Sequence changes in a minibinder against a Rieske domain-containing protein

Target, a Rieske domain-containing protein from a Gammaproteobacteria bacterium: MKRREIIAALGAFTIGIKPVRGAKPDRIKPQVGDVLVHAFGEKAGVVIQSDDIETDRVFAFPMSPEGVVRRGSLHNQVTLLRLDESLMSVKTKRHAAGPILAVSAACTHTGCEVSGWEPETNELVCPCHGSRFDVLDASRVLLGPAAKPLALLPIANIEGSFQVTGKFSRRVGPEPAF

Starting minibinder, 65 residues: QYPFYDDSQEQFDYFLYELKYGPQFADMLYKAYLKQLKMDYERGFLSKEEYEEFYNLFKEAYENR

A model of the two together, with the target as the first chain:
């Protein structure tokens, strides 16, 4: 048994204190003022700059002003993409920071990571069932069993970093399976 | 718990649902979810013990479909 579990079990005055989903700082959904940081690899936790995002996608998590990276769920993971602004739909533009769009990485079909990216067609691709999403048009479904668009995280470019400006455009990930 | 334990549980719950309501896709789904699970482990978002737990859950569900 971990030391923390033993302490909680011995402390009667702490009855009712337990971690819950979304109560831990890293599991809290993105908040206004969060800054997007690299999700994986050597640069994990490093603030993303515009020139980090070229033809390939960049995986990101939001980080709180206090420095907590919200990496406690795939539902907080986003994909940053550089797109041609002139080709974006109105809804897509409203969520983007100029040419840069942040799209939820959680597939709306069954919650897989949407890790595939085809820059020549501007399509995100979920490897689990092959669903395809048109990022120029609010990441709406083009093909596959997914029936709902990917959620968009609204961002702005503030002094060279990408800051969250509102809530996801819709429920992240699939409807509950029940 | 490592960061993606609950996400792997969500994926497994959906796997069970799809085995029941879309069994003709079982082979494709099994391979895809195992690939995702391995990637989450390799990134350090599941522990070895959590990876093995879910690996066995997916395998048992698939084999008993």
């Amino acid at each position: 048994m971990k030391r923390r579990e033993i302490i909680a079990a011995l402390g009667a005055f702490t009855i009712g204190i337990k971690p819950v989903r979304g109560a831990k700082p890293d599991r809290i959904k993105p908040q206004v003022g969060d800054v997007l940081v690299h999700a994986f690899g050597e640069k994990a936790g490093v603030v993303i700059q515009s020139d980090d995002i070229e033809t390939d996608r960049v995986f990101a998590f939001p980080m709180s002003p206090e420095g907590v990276v919200r990496r406690g769920s795939l539902h907080n993971q986003v994909t940053l993409l550089r797109l041609d602004e002139s080709l974006m739909s109105v809804k897509t533009k409203r969520h983007a920071a100029g040419p840069i769009l942040a799209v939820s990485a959680a597939c709306t079909h069954t919650g897989c990571e949407v890790s595939g990216w085809e820059p020549e067609t501007n399509e995100l691709v979920c490897p689990c069932h092959g669903s395809r999403f048109d990022v120029l048009d609010a990441s709406r479904v083009l093909l596959g069993p997914a029936a709902k668009p990917l959620a968009l995280l609204p961002i702005a470019n503030i002094e060279g970093s990408f800051q969250v400006t509102g809530k996801f455009s819709r429920r992240v990930g699939p409807e509950p399976a029940f | 718990q490592y960061p993606f334990y609950d996400d792997s549980q969500e994926q497994f719950d959906y796997f069970l649902y799809e085995l029941k309501y879309g069994p003709q896709f079982a082979d494709m789904l099994y391979k895809a979810y195992l690939k995702q699970l391995k990637m989450d482990y390799e990134r350090g978002f599941l522990s070895k013990e959590e990876y093995e737990e879910f690996y066995n859950l997916f395998k048992e569900a698939y084999e008993n479909r």

The site consisted mostly of target loops. Target Phe40, Phe61, Arg71 and Leu74 offered packing surfaces to binder Pro3, Phe4 and Phe45. The binder's first two helices lay against target Thr110 to Glu113, Cys128 and His129, with salt bridges to target Arg27 and Glu113.

All structures and effects on binding were a prediction model's presumably reasonable guesses, not measurements. Each mutant was made from the best design so far, called the parent sequence.

The first mutant carried S8V and E10D in helix 1. Binder Ser8 had no steady contact, while Glu10 hydrogen-bonded to target His75 and packed against Pro174. The pair was predicted to be deleterious. Neither new residue held a contact, possibly because aspartate, one methylene shorter than glutamate, could not reach as far.

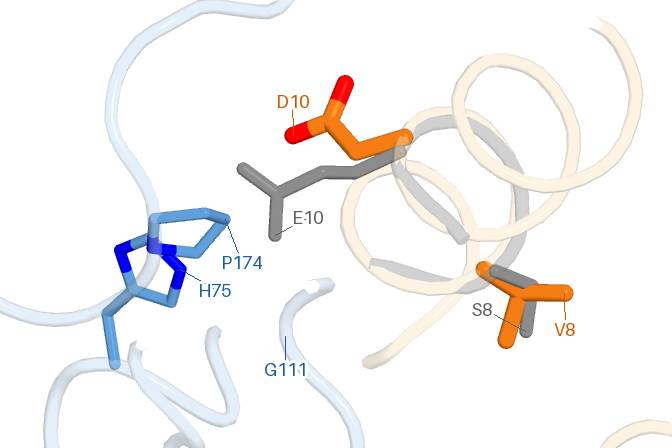
E10D and S8V near target His75, Gly111 and Pro174, with old side chains gray, new ones orange and target residues blue. Only one of the repeated predictions is pictured each time, with dashes for its possible hydrogen bonds; the description keeps to bonds found in a majority of the models.

D7Q, R43K and F45Y were made together. Binder Asp7 hydrogen-bonded to target Ser73 and the Leu74 backbone, binder Arg43 touched target Phe40 and paired with Glu113, and binder Phe45 rested on target Phe40, Phe61 and Arg71. This mutant was predicted to bind far worse. It could not be placed reliably, so no contacts explained the loss.

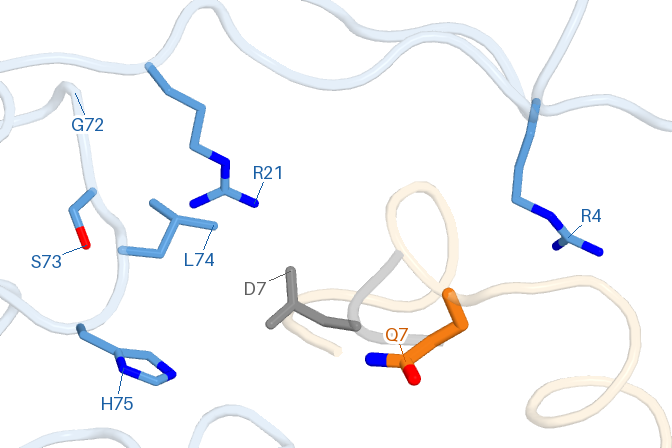
D7Q beside target Ser73, Leu74 and His75.

Another mutant combined D7K, Y14L and Q36Y. Besides Asp7, it replaced binder Tyr14, which lay along target Thr110, Pro174 and Ala177, and binder Gln36, which hydrogen-bonded to target Glu113. The set was computed to be highly unfavorable. No dependable pose emerged, perhaps because all three changes disturbed hydrogen bonds and one also reversed a charge.

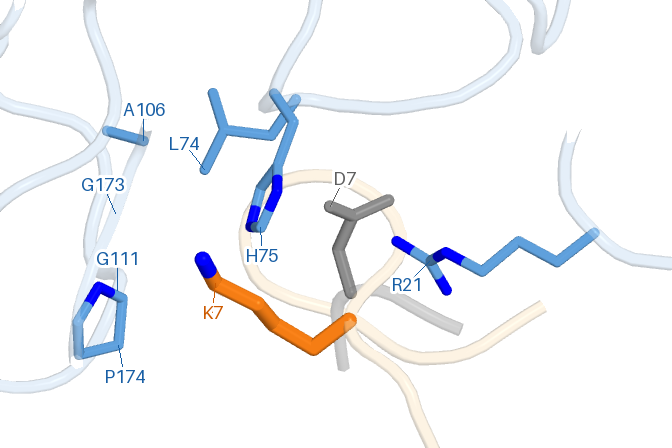
D7K laid onto the earlier design's pose, near target Leu74, His75 and Gly111.

E18D and F45M altered separate parts of the interface: Glu18 in helix 1 hydrogen-bonded to and leaned on target His129, and Phe45, in a binder loop, covered the target's phenylalanine patch. The mutant was predicted to bind far better and became the parent sequence. Asp18 kept the hydrogen bond, and Met45 still met target Phe40, Phe61 and Arg71. A shorter acid may have cost less to immobilize, or flexible methionine may have fitted more snugly, but neither change was tested alone.

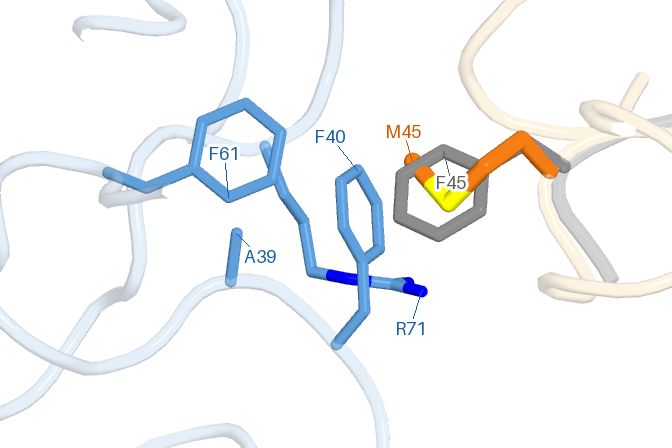
F45M against target Phe40, Phe61 and Arg71.

In helix 2, L29Y replaced a leucine touching target His129, and D40F removed an acid close to the like-charged target Glu113. Together they were predicted to be strongly deleterious. The model found no convincing arrangement, leaving it unclear why removing an apparent repulsion had not helped.

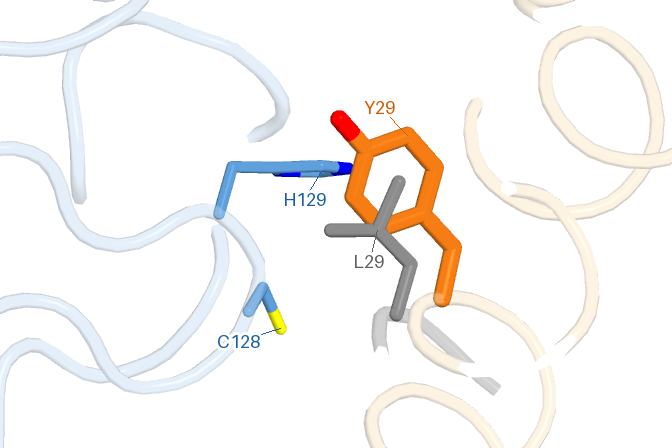
L29Y near target Cys128 and His129.

L29Y was then combined with Q9M and Y14A. Binder Leu29 touched target His129, binder Gln9 had no stable partner, and binder Tyr14 contacted target Thr110 and Pro174 and hydrogen-bonded to the Glu175 backbone. The changes were predicted to be beneficial, and all three were carried forward. Ala14 retained only target Thr110, Met9 stayed free, and Tyr29 packed against target His129, as Asp18 now did too. Better enclosure of that histidine may have outweighed the lost Tyr14 contacts.

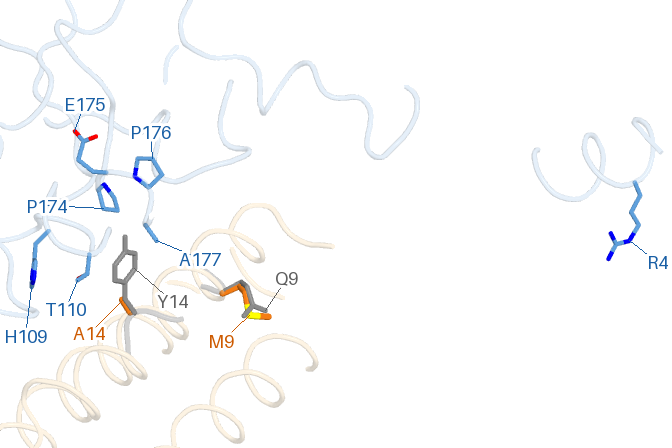
Y14A and Q9M with target Thr110, Pro174 and Glu175.

F4W and D7Q changed the binder's N-terminal region, where Phe4 sat against target Phe61, Ser73 and Leu74 and binder Asp7 hydrogen-bonded to the latter two. Binding was predicted to be worse. In a shifted pose, Trp4 bonded to the target Arg71 backbone, but both it and binder Met45 lost target Phe61. Gln7 merely packed against target Leu74, so the new bond probably did not repay those given up.

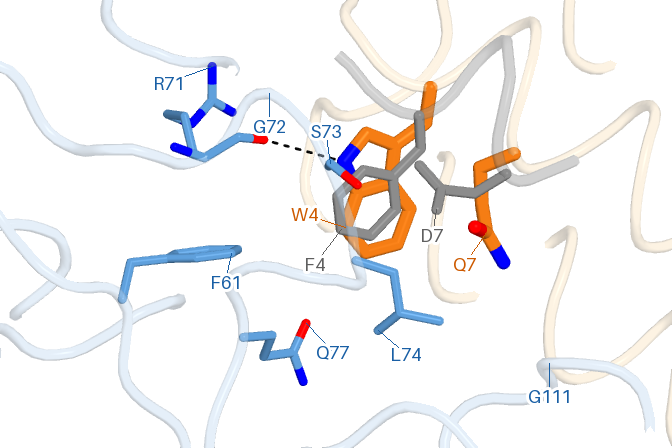
F4W and D7Q among target Phe61, Arg71, Ser73 and Leu74.

Y21N, D40F and F58Y replaced the acid near target Glu113 and two binder residues without lasting contacts. The combination was computed to be unfavorable. Binder Phe40 reached target Leu74 and Glu113, but in a different pose. Positions 21 and 58 stayed off the target and may have acted through the binder's fold.

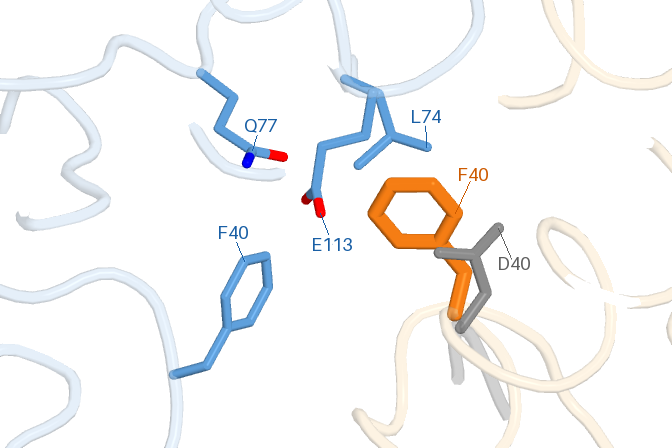
D40F with target Phe40, Leu74, Gln77 and Glu113.

Y21N recurred with A32S and M45V. Binder Ala32 touched target Cys128, and binder Met45 spanned target Phe40, Phe61 and Arg71. Much worse binding was predicted, and the placement became uncertain. Short, branched valine may have underfilled the patch, and serine added polarity at a packing contact.

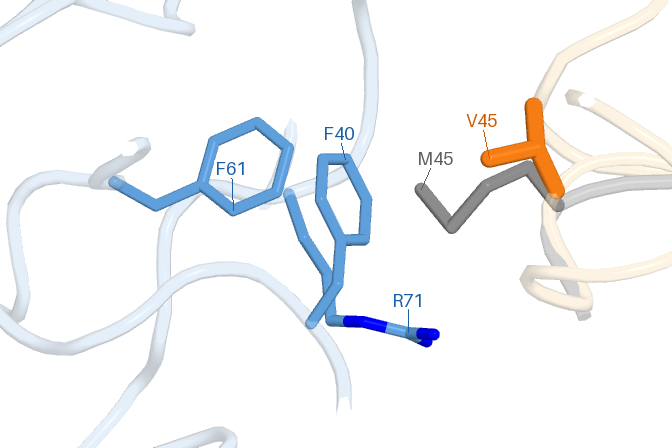
M45V laid onto the earlier design's pose, with target Phe40, Phe61 and Arg71.

The next mutant carried P3H, E10N and Q36Y. Binder Pro3 lay on target Arg71 and Gly72, binder Glu10 now only grazed target His75 and Thr110, and binder Gln36 bonded to target Glu113. These changes were predicted to be severely deleterious. As with the earlier Q36Y mutant, there was no trustworthy pose, suggesting, without proving, that a ring fitted poorly at position 36.

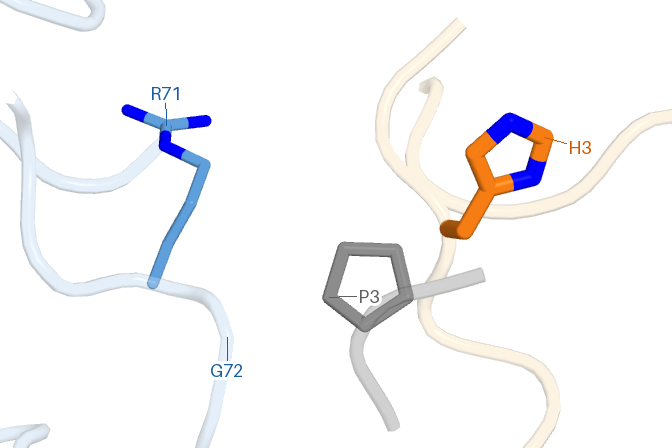
P3H beside target Arg71 and Gly72.

E10D, A14H and A32S shortened the loosely engaged Glu10 and replaced the binder alanines touching target Thr110 and Cys128. The result was computed to be very unfavorable. No clear complex formed in the model; larger, more polar side chains may not have suited those small contacts.

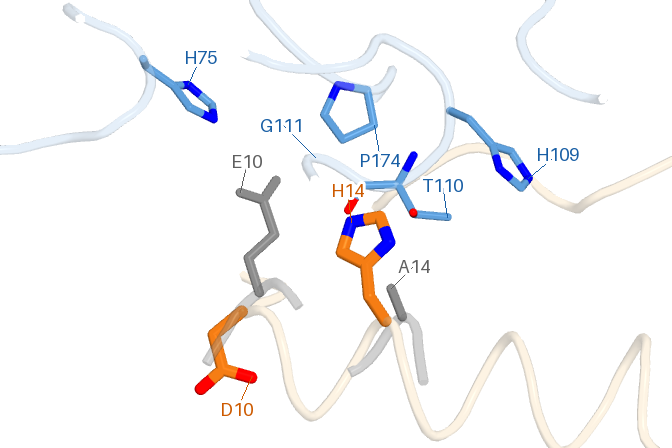
E10D and A14H laid onto the earlier design's pose, near target His75, Thr110 and Pro174.

D40F was next paired with Y17M and G22E. Binder Tyr17 and Gly22 made no consistent contact, and Asp40 still faced target Glu113. This mutant was predicted to bind better and replaced the parent sequence. Met17 and Glu22 stayed off the target, and binder Phe40 only brushed target Leu74 and Glu113. Binder Gln11 and Gln36 gained packing on target Cys112, and the Gln36 hydrogen bond moved to the target Glu113 backbone. Relief of charge repulsion may have contributed, but two poorer mutants had also carried D40F, so any benefit depended on context.

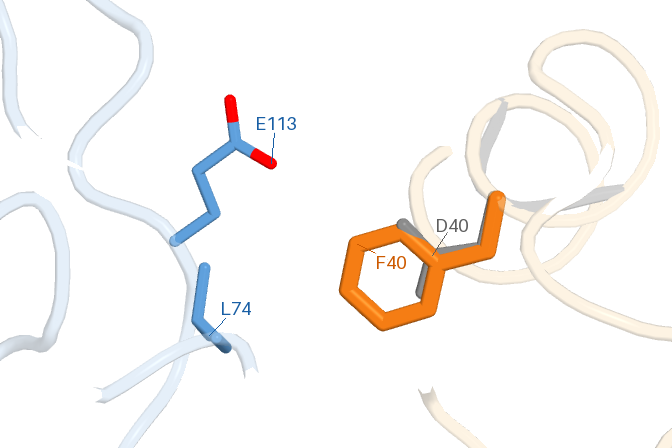
D40F near target Leu74 and Glu113, with the old binder laid onto the new pose.

D6W, R43N and L57I replaced binder Asp6 and Arg43, which formed salt bridges with target Arg27 and Glu113 respectively, and the noncontacting binder Leu57. The mutant was predicted to bind far worse. The pose moved, with Trp6 against target Arg21 and Asn43 retaining only target Phe40. Loss of both ion pairs was a likely cause.

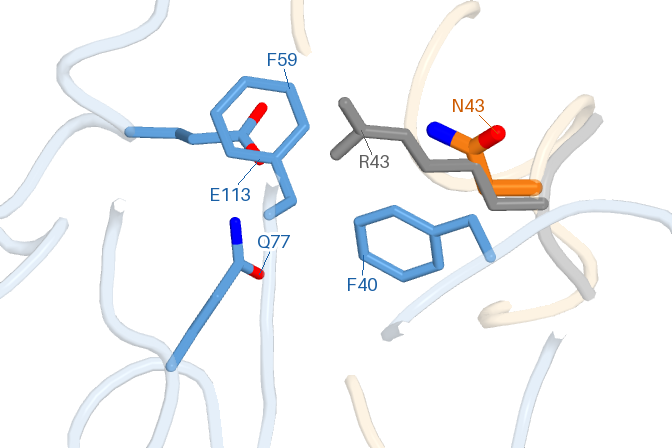
R43N with target Phe40, Phe59 and Glu113.

F4W, Y29I and Y33Q exchanged three binder aromatics: Phe4 by target Phe61 and Leu74, Tyr29 on target His129, and Tyr33 on target Cys112 and Cys128. They were computed to be strongly unfavorable. Trp4 gained contacts and Ile29 kept the histidine, but Gln33 scarcely reached the cysteines, and the displaced binder lost its salt bridge to target Arg27. Those losses probably outweighed the added packing.

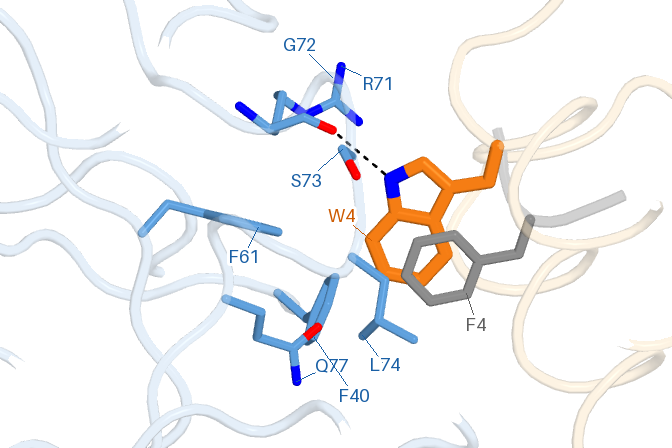
F4W among target Phe40, Phe61, Arg71 and Leu74.

In helix 1, D6L and M9G replaced the partner of target Arg27 and a methionine with no steady contact. A large deleterious effect was predicted. Leu6 met target His75 as the binder shifted, Pro3 left target Arg71 and Gly72, and Phe4 left target Phe61. The missing salt bridge and glycine's tendency to loosen helices were both plausible reasons.

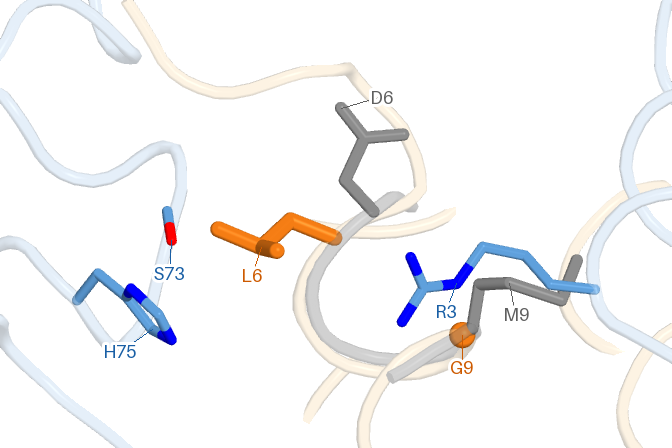
D6L and M9G near target Ser73 and His75, with the old binder laid onto the new pose.

E10D, Y29N and M45H changed the peripheral Glu10, the tyrosine on target His129 and the methionine on the target's phenylalanine patch. Predicted binding was far worse. In an altered pose, Asp10 had no stable contact, Asn29 hydrogen-bonded to target His129 while binder Asp18 lost its packing there, and His45 kept only target Phe40. Polar histidine was probably a poor substitute on that largely nonpolar surface.

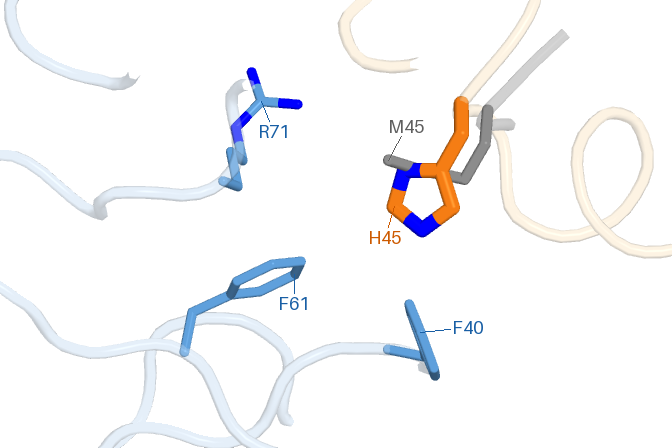
M45H against target Phe40, Phe61 and Arg71.

The best design was the parent sequence carrying Q9M, Y14A, Y17M, E18D, G22E, L29Y, D40F and F45M. It was predicted to bind far better than the starting minibinder, with a confidently modelled interface.

Final sequence: QYPFYDDSMEQFDAFLMDLKYEPQFADMYYKAYLKQLKMFYERGMLSKEEYEEFYNLFKEAYENR

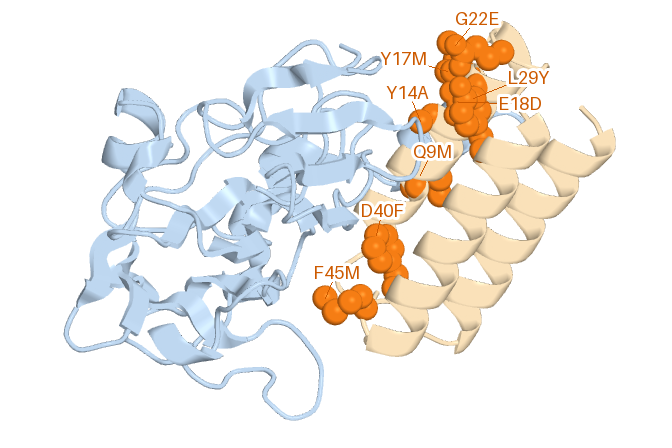
The whole final complex, with the target pale blue, the binder pale orange and side chains that differ from the start as orange spheres.

Overall, the predictions favored nonpolar binder residues, Pro3, Phe4 and Met45, over the patch formed by target Phe40, Phe61, Arg71 and Leu74. They favored binder Asp6 and Arg43 as charge partners for target Arg27 and Glu113, and binder Asp7, Gln11 and Gln36 for hydrogen bonds to the target backbone. Target His129 was best served by a short acid at binder position 18 and a tyrosine at 29, the target cysteines by a tyrosine at 33, and target Thr110 by as little as an alanine at 14. The predictions disfavored mutants that removed the salt bridges, replaced Asp7, enlarged positions 4 or 36, made position 32 polar, or put valine or histidine at 45. Because every mutant carried several changes, each of these single-position preferences remained an inference.